# Shaping a minibinder against a PIN domain protein

The target, a PIN domain-containing protein from a Candidatus Lokiarchaeota archaeon: MKLLIDTCTWLKLEMLNEDKLFDPLKIYDWMAIEITHQVLKELEYYNCKSIKEEKTKINPIENKRIYKNALGLNFDEADASILSFGRKSKSYIIVSEDGALLEYARINNFTALQLIDLFRIYFQKGLIESRKLYHLVKYLRKKKNITKRKRKEILEYREKSQLF

The starting design, a 90-residue minibinder: MTLQEKLDEAEAKFLKDIDAAVEKIAAIGGLSKAEIEKLLFEEYINYTMAVFDIFDDFGQDDNDELEDAHEKRRVAKFKALRDKIVKQFQ

A model of the two together, with the target as the first chain:
């Protein structure tokens, strides 16, 4: 399984790094990390520092029909390029913070997660500590990057794993 | 209200909600350990969310040590209450 991470998620990883809450380099130790050329172009435009290009595979558009359909639904080129991998769900997990992208993925049975769901999985695997997950949830909720409903979902999981 | 006063108020409500849950458990009768624990956990989660909102409302980025200390205390308290209540209904 490989992570295909969109632009907004890289920018959120940069924010976490700048506030010394999470080092994005640690995701490279856990899973194979990939982007598209269109995502790379956006990361360069934003001068994003969280990506380590020498450890990141950069892909062309995979499914051109899905790409064009996504553009027709007003997704930008970077988001459409990420969605173009959606039918490779046995190989790729899409990571995104964009509600429209996540909803499109859900409707089409693409495997997609928010960043906080990825952190919950790493907590489940023992790769981040319970206390770190709590602080990540607190930070993302304070910045309004996750809903109160998502906060409750993740914290319920965390508390169950600690108490039972 | 001060931070501590708000936290004390949330704890008092949690303990009252636990007492109400115990009355419900007793009235239903025959609940399994898992069913009892689920009812108690629901009240603990409501308490935890209230505490999280209290710390968010005070808006201080350097409260992490206080939040961590409070979390350790509320987790320990809940585990003790849960174990006592489960034993009561065995």
């Amino acid at each position: 399984m490989k992570l295909l991470i969109d632009t907004c998620t890289w920018l959120k990883l940069e924010m976490l790094n700048e506030d010394k809450l999470f080092d994005p380099l640690k995701i490279y130790d856990w899973m194979a990390i990939e982007i598209t050329h269109q995502v790379l172009k956006e990361l360069e435009y934003y001068n994003c520092k969280s990506i380590k290009e020498e450890k990141t595979k950069i892909n062309p558009i995979e499914n051109k029909r899905i790409y064009k359909n996504a553009l027709g639904l007003n997704f930008d080129e970077a988001d459409a390029s990420i969605l173009s991998f959606g039918r490779k769900s046995k190989s790729y997990i899409i990571v995104s913070e964009d509600g429209a992208l996540l909803e499109y993925a859900r409707i089409n049975n693409f495997t997609a997660l928010q960043l906080i769901d990825l952190f919950r999985i790493y907590f489940q695997k023992g790769l981040i500590e319970s206390r770190k997950l709590y602080h990540l949830v607190k930070y993302l909720r304070k910045k309004k990057n996750i809903t109160k409903r998502k906060r409750k979902e993740i914290l319920e999981y965390r508390e169950k794993s600690q108490l039972f | 209200m001060t931070l501590q006063e708000k936290l004390d108020e949330a704890e008092a409500k949690f303990l009252k909600d636990i007492d109400a849950a115990v009355e419900k458990i007793a009235a239903i009768g025959g609940l399994s350990k898992a069913e009892i624990e689920k009812l108690l956990f629901e009240e603990y989660i409501n308490y935890t969310m209230a505490v999280f909102d209290i710390f968010d409302d005070f808006g201080q980025d350097d409260n992490d040590e206080l939040e961590d200390a409070h979390e350790k205390r509320r987790v320990a308290k809940f585990k003790a209450l849960r174990d006592k209540i489960v034993k009561q209904f065995q």

The site is a mostly helical stretch of the target from Arg131 to Phe164, rich in lysine and arginine, and the binder faces it with helices 2 and 3 and the loop between them. Below, residues numbered above 90 are the target's and the rest are the binder's. Every structure and binding effect described here is a computational prediction, not a measurement.

Each round modifies the working design, the best so far, and its substitutions are kept only if predicted binding improves.

## Round 1: M49V+D64E

Met49 in helix 2 rests against Lys152 and Leu155, while Asp64 in helix 3 touches His135 and pairs with Lys138. What happens when one shrinks and the other lengthens?

Result: Predicted binding is unchanged. Val49 only grazes the target, and Glu64 keeps His135 but loses the salt bridge. A new hydrogen bond from Asn46 to Lys152 may compensate.

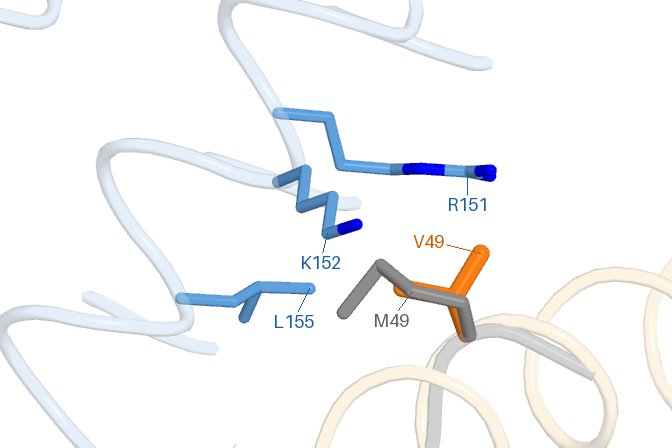
M49V near target Arg151, Lys152 and Leu155, with the old side chain gray, the new one orange and target residues blue. Only one of the repeated predictions is pictured each time, with dashes for its possible hydrogen bonds; the text goes by what most predictions agree on, which may be fewer bonds.

## Round 2: E37K+I45W+E67M+F78I

Glu37 brushes Phe164, Ile45 lies against Glu156 and Glu159, Glu67 bonds to Tyr134 and Lys138, and Phe78 meets Leu163. How does the interface respond when all four change?

Result: Computed binding goes down. The binder cannot be placed reliably, so there are no new contacts to read and no single substitution to blame.

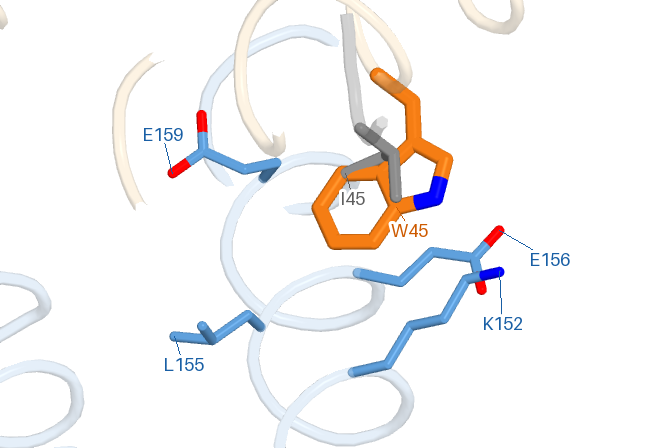
I45W with target Lys152, Leu155, Glu156 and Glu159.

## Round 3: E67D

Glu67 has a hydrogen bond to Tyr134 and a salt bridge to Lys138. Does the length of this acid matter?

Result: The predicted effect is neutral. Asp67 makes both bonds and leans on Tyr134, so either acid appears to reach.

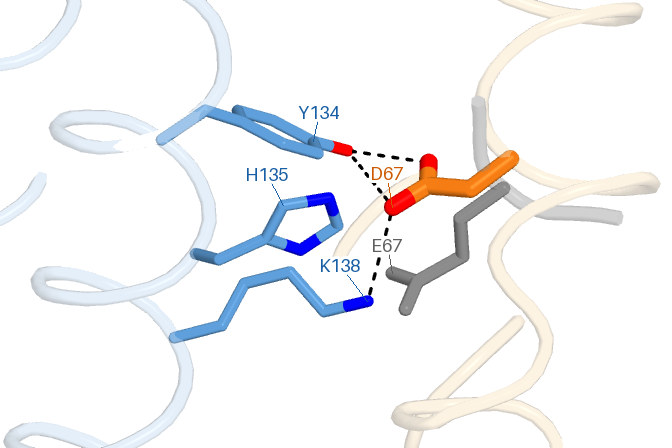
E67D with target Tyr134, His135 and Lys138.

## Round 4: N63W+V75K

Asn63 in the loop has no lasting partner on the target, and Val75 in helix 3 skims Glu159 and Leu163. What do larger side chains do here?

Result: Computed binding stays level. Trp63 remains unengaged, while Lys75 pairs with Glu159, hydrogen-bonds to Gln162 and touches Leu163. Such polar bonds may only repay the cost of shedding water.

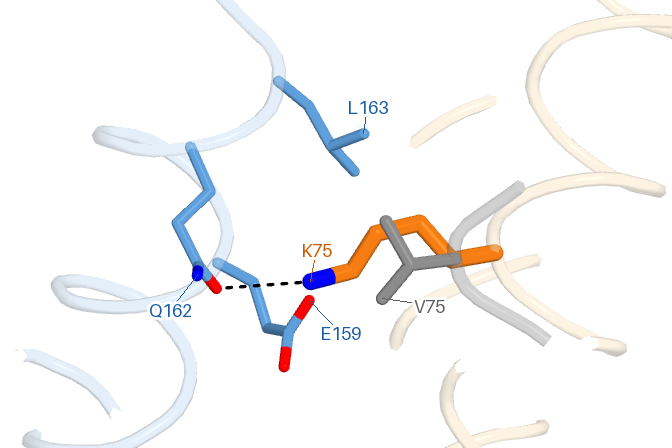
V75K with target Glu159, Gln162 and Leu163.

## Round 5: E37Q+R82N

Glu37 lightly touches Phe164, and Arg82 in helix 3 hydrogen-bonds to the backbone of Leu163. What if both become neutral amides?

Result: There is no predicted change. Neither new residue holds on to the target, suggesting that these edge contacts contribute little.

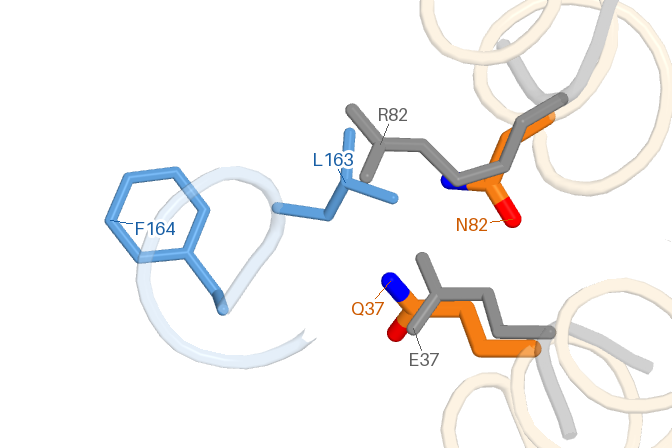
R82N and E37Q with target Leu163 and Phe164.

## Round 6: D56E+E67D

Asp56 in helix 2 pairs with Arg151, and Glu67 bonds to Tyr134 and Lys138. What follows from lengthening one acid and shortening the other?

Result: Predicted binding is improved, and both substitutions enter the working design. Glu56 only brushes Arg141 and Arg151, while Asp67 keeps the old bonds. Elsewhere, Asp62 pairs with Lys142 and Phe78 reaches Phe164. E67D alone was neutral, so the benefit may come from D56E or from the pair reseating the binder.

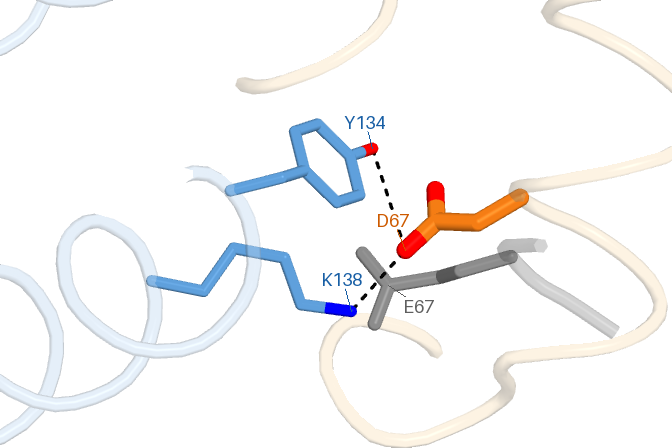
E67D with target Tyr134 and Lys138.

## Round 7: F41W

Phe41 in helix 2 nestles among Glu156, Glu159, Lys160, Leu163 and Phe164. How does a larger ring fare?

Result: The predicted effect is negative. Trp41 loses Glu159 and Leu163, and Phe78 parts from Phe164. The bulkier ring probably fits this surface less closely.

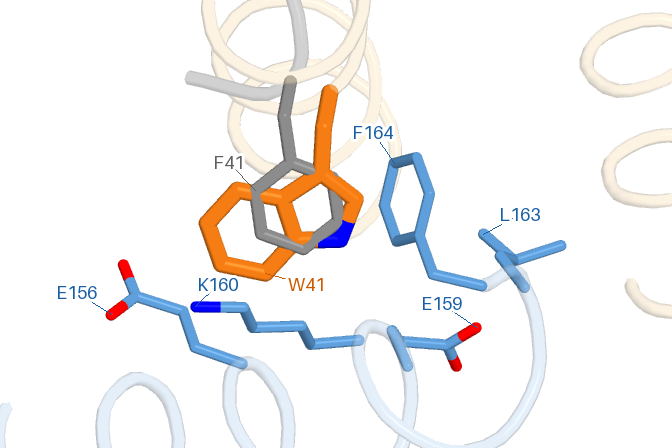
F41W with target Glu156, Glu159, Lys160, Leu163 and Phe164.

## Round 8: F41Y

Phe41 still occupies that patch, from Glu156 to Phe164. What does adding a hydroxyl do?

Result: This is a predicted loss. Tyr41 hydrogen-bonds to the backbone of Glu156 and Lys160, but Tyr44, Ile45 and Met49 each give up some packing. With these neighbors, the new bonds seem to come at the expense of the fit along helix 2.

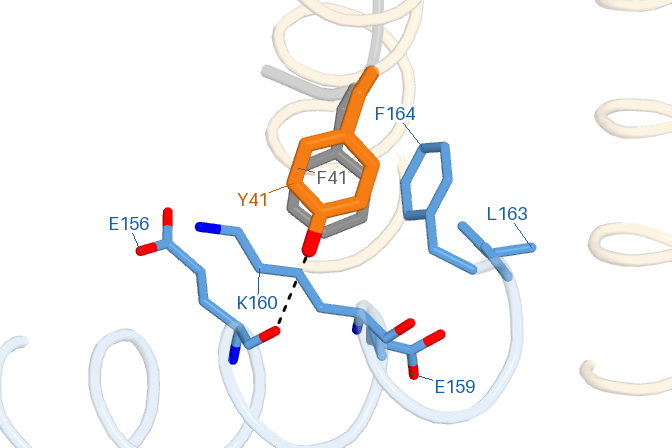
F41Y with target Glu156, Glu159, Lys160, Leu163 and Phe164.

## Round 9: F52Y

Phe52 in helix 2 sits among Tyr134, Lys138, Arg151 and Leu155. How is a hydroxyl received here?

Result: Predicted binding holds steady. Tyr52 loses Lys138 and Arg151 but retains Tyr134 and Leu155, which may be the more important partners.

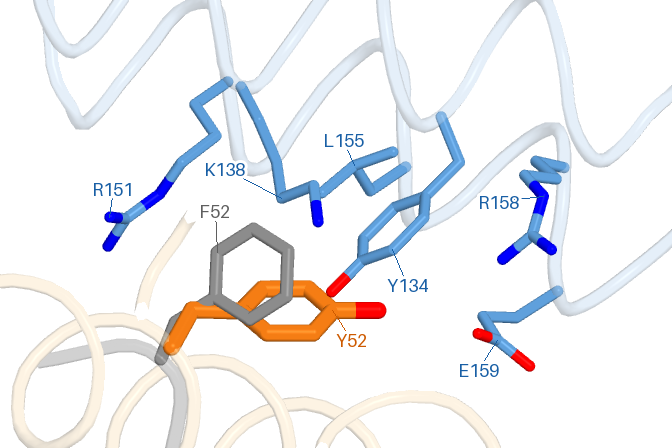
F52Y with target Tyr134, Lys138, Arg151, Leu155, Arg158 and Glu159.

## Round 10: D53Q

Asp53 in helix 2 forms salt bridges with Lys148 and Arg151. What happens with a longer, uncharged side chain?

Result: Predicted binding is reduced. Gln53 merely grazes Lys148, probably because an amide cannot replace a negative charge between basic residues.

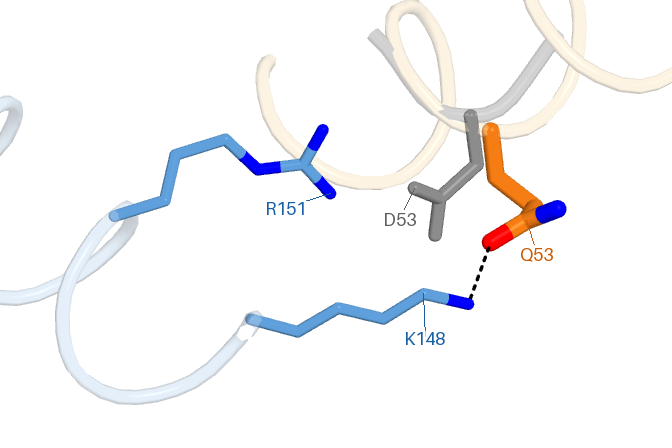
D53Q with target Lys148 and Arg151.

## Round 11: E37Y+F41Y+M49R+D64L

Glu37 touches Phe164, Phe41 covers the patch around Leu163, Met49 meets Lys152 and Leu155, and Asp64 pairs with Lys138. What do these four substitutions do together?

Result: Computed binding goes down sharply, and no dependable binding mode emerges. Adding a positive charge and removing acids could be costly against so basic a site, but the causes cannot be separated.

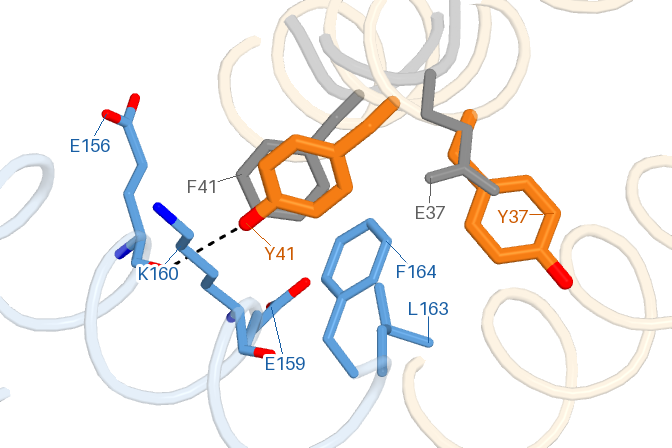
F41Y and E37Y with target Glu156, Glu159, Lys160, Leu163 and Phe164.

## Round 12: R82A

Arg82 bonds to the Leu163 backbone and lies against Phe164. What does trimming it to a methyl group do?

Result: Predicted binding is unchanged although Ala82 is out of contact. As in round 5, the arginine looks dispensable.

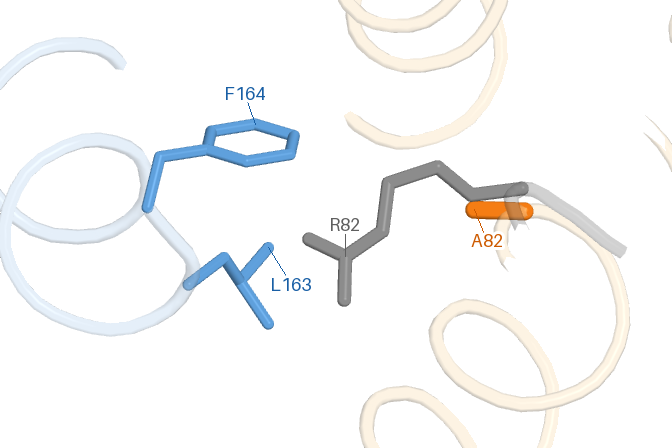
R82A with target Leu163 and Phe164.

## Round 13: F52M

Phe52 contacts Tyr134, Lys138, Arg151 and Leu155. How does a flexible chain compare with the ring?

Result: Computed binding goes up, and Met52 joins the working design. It keeps the same partners, and Met49 now reaches Arg151. Methionine may mold to this surface better than a rigid ring does.

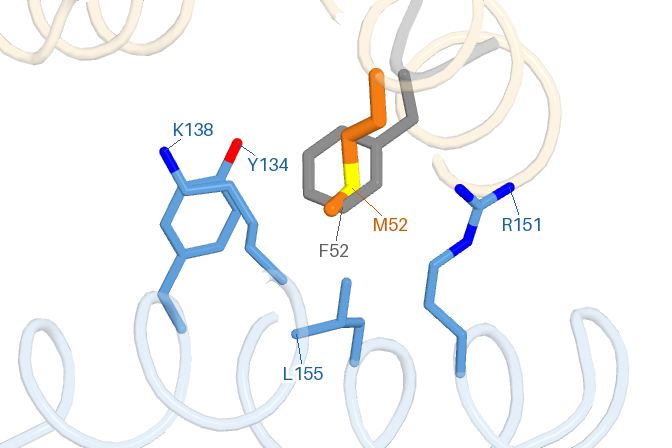
F52M with target Tyr134, Lys138, Arg151 and Leu155.

## Round 14: A21L+F41Y+M49V+D64E

Ala21 in helix 1 is off the interface. Phe41 holds the Leu163 patch, Met49 meets Arg151 and Lys152, and Asp64 engages His135 and Lys138. Where does this combination lead?

Result: The predicted loss is large. Leu21 stays clear of the target, Tyr41 makes its backbone bonds, Val49 is only loosely in touch, and Glu64 switches to Arg131. Elsewhere, Glu42 loses a salt bridge to Lys152. Thin packing at 49 may compound the earlier cost of Tyr41, though nothing isolates this.

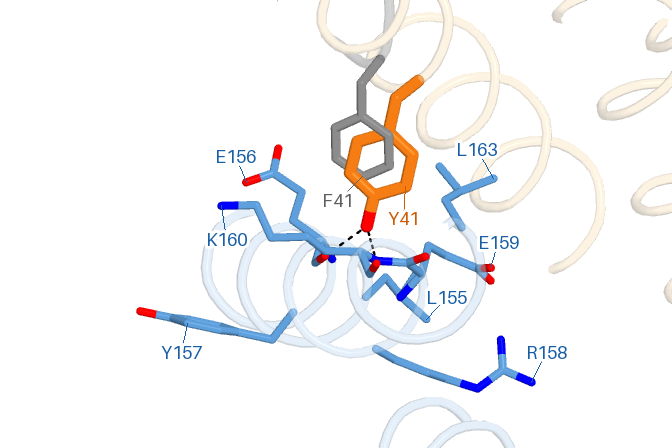
F41Y with target residues Leu155 through Lys160, and Leu163.

## Round 15: D53S

Asp53 now pairs with Arg151. What does a small polar residue do in its place?

Result: The predicted effect is negative. Ser53 leaves the target, and although Glu56 takes up Arg151, Met52 loses it. Together with D53Q, this points to a need for the charge at 53.

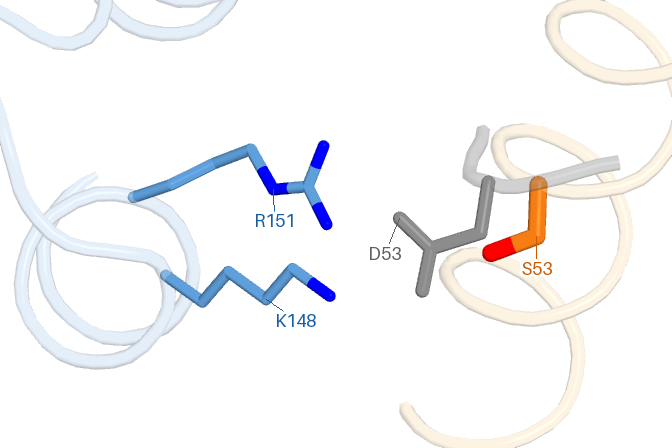
D53S with target Lys148 and Arg151.

## Round 16: E56D

Glu56 just brushes Lys142. What happens on returning to aspartate?

Result: Computed binding stays about the same. Asp56 pairs with Lys142, while Asp64 loses its bridge to Lys138. Either acid serves here, so the predicted gain in round 6 is hard to assign to Glu56 alone.

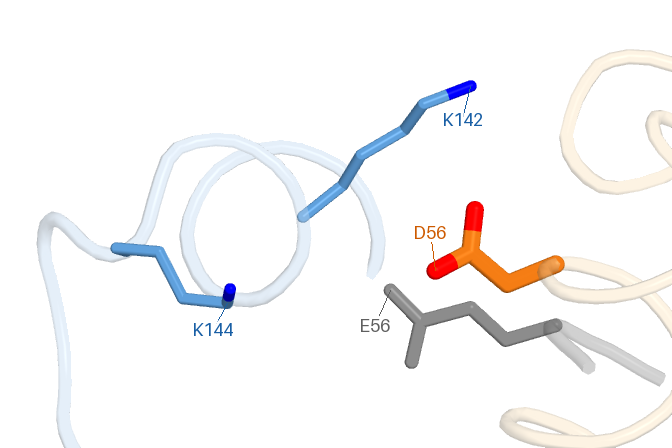
E56D with target Lys142 and Lys144.

## Round 17: F41Y+I45F+M49Q+F78Y

Phe41 and Phe78 both meet Leu163 and Phe164, Ile45 lies along Lys152, Glu156 and Glu159, and Met49 touches Arg151 and Lys152. What comes of reworking this whole strip?

Result: There is a predicted gain, and all four substitutions are kept. Tyr41 bonds to the backbone of Glu156 and Lys160, Phe45 adds Leu155, Gln49 hydrogen-bonds to Arg151, and Tyr78 retains Leu163. Glu56 also pairs with Arg141 and Arg151. Since Tyr41 alone lowered predicted binding, its new neighbors may supply the fit it lacked, but the credit belongs to the set.

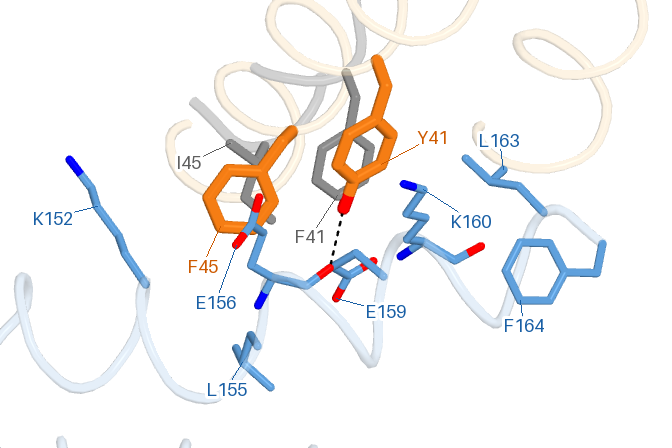
F41Y and I45F with target Lys152, Leu155, Glu156, Glu159, Lys160, Leu163 and Phe164.

## Round 18: Q49I

Gln49 hydrogen-bonds to Arg151 and rests against Lys152. How does a branched, nonpolar residue compare?

Result: Predicted binding is greatly reduced. Ile49 keeps only Lys152, Tyr41 loses its bond to Glu156, and Asp53 loses Lys148. Earlier designs tolerated methionine and valine here, so this particular arrangement of helix 2 seems to depend on glutamine.

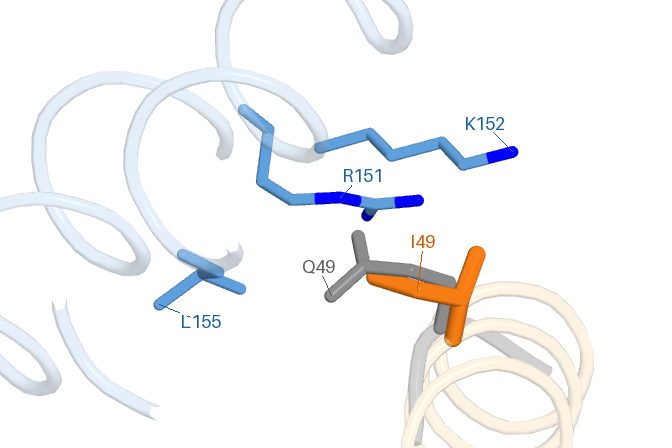
Q49I with target Arg151, Lys152 and Leu155.

## The final design

The best design comes from round 17 and carries F41Y+I45F+M49Q+F52M+D56E+E67D+F78Y. Its predicted binding is far better than that of the starting design, and its interface is modelled with confidence.

Its sequence: MTLQEKLDEAEAKFLKDIDAAVEKIAAIGGLSKAEIEKLLYEEYFNYTQAVMDIFEDFGQDDNDELDDAHEKRRVAKYKALRDKIVKQFQ

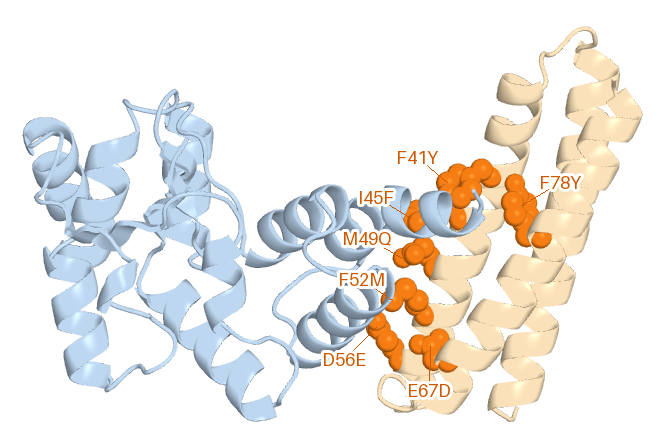
The final complex, with the target pale blue, the binder pale orange and side chains that differ from the start as orange spheres.

## What this target wants

The predictions favor a binder whose helix 2 carries the interface. Aromatic rings at 41 and 45 cover the target from Lys152 to Leu163, glutamine at 49 bonds to Arg151, and methionine at 52 lies against Tyr134 and Leu155. Tyr41, Phe45, Gln49 and Tyr78 are favored as a set.

They also favor acids facing the target's basic residues. The clearest case is Asp53, opposite Lys148 and Arg151. Either acid serves at 56 and 67, and Asp62, Asp64, Asp68 and Glu71 make further modelled salt bridges. Positions 63, 75 and 82 appear tolerant.

The predictions argue against neutralizing 53, placing tryptophan at 41, introducing Tyr41 on its own, or putting isoleucine at 49 in the final arrangement.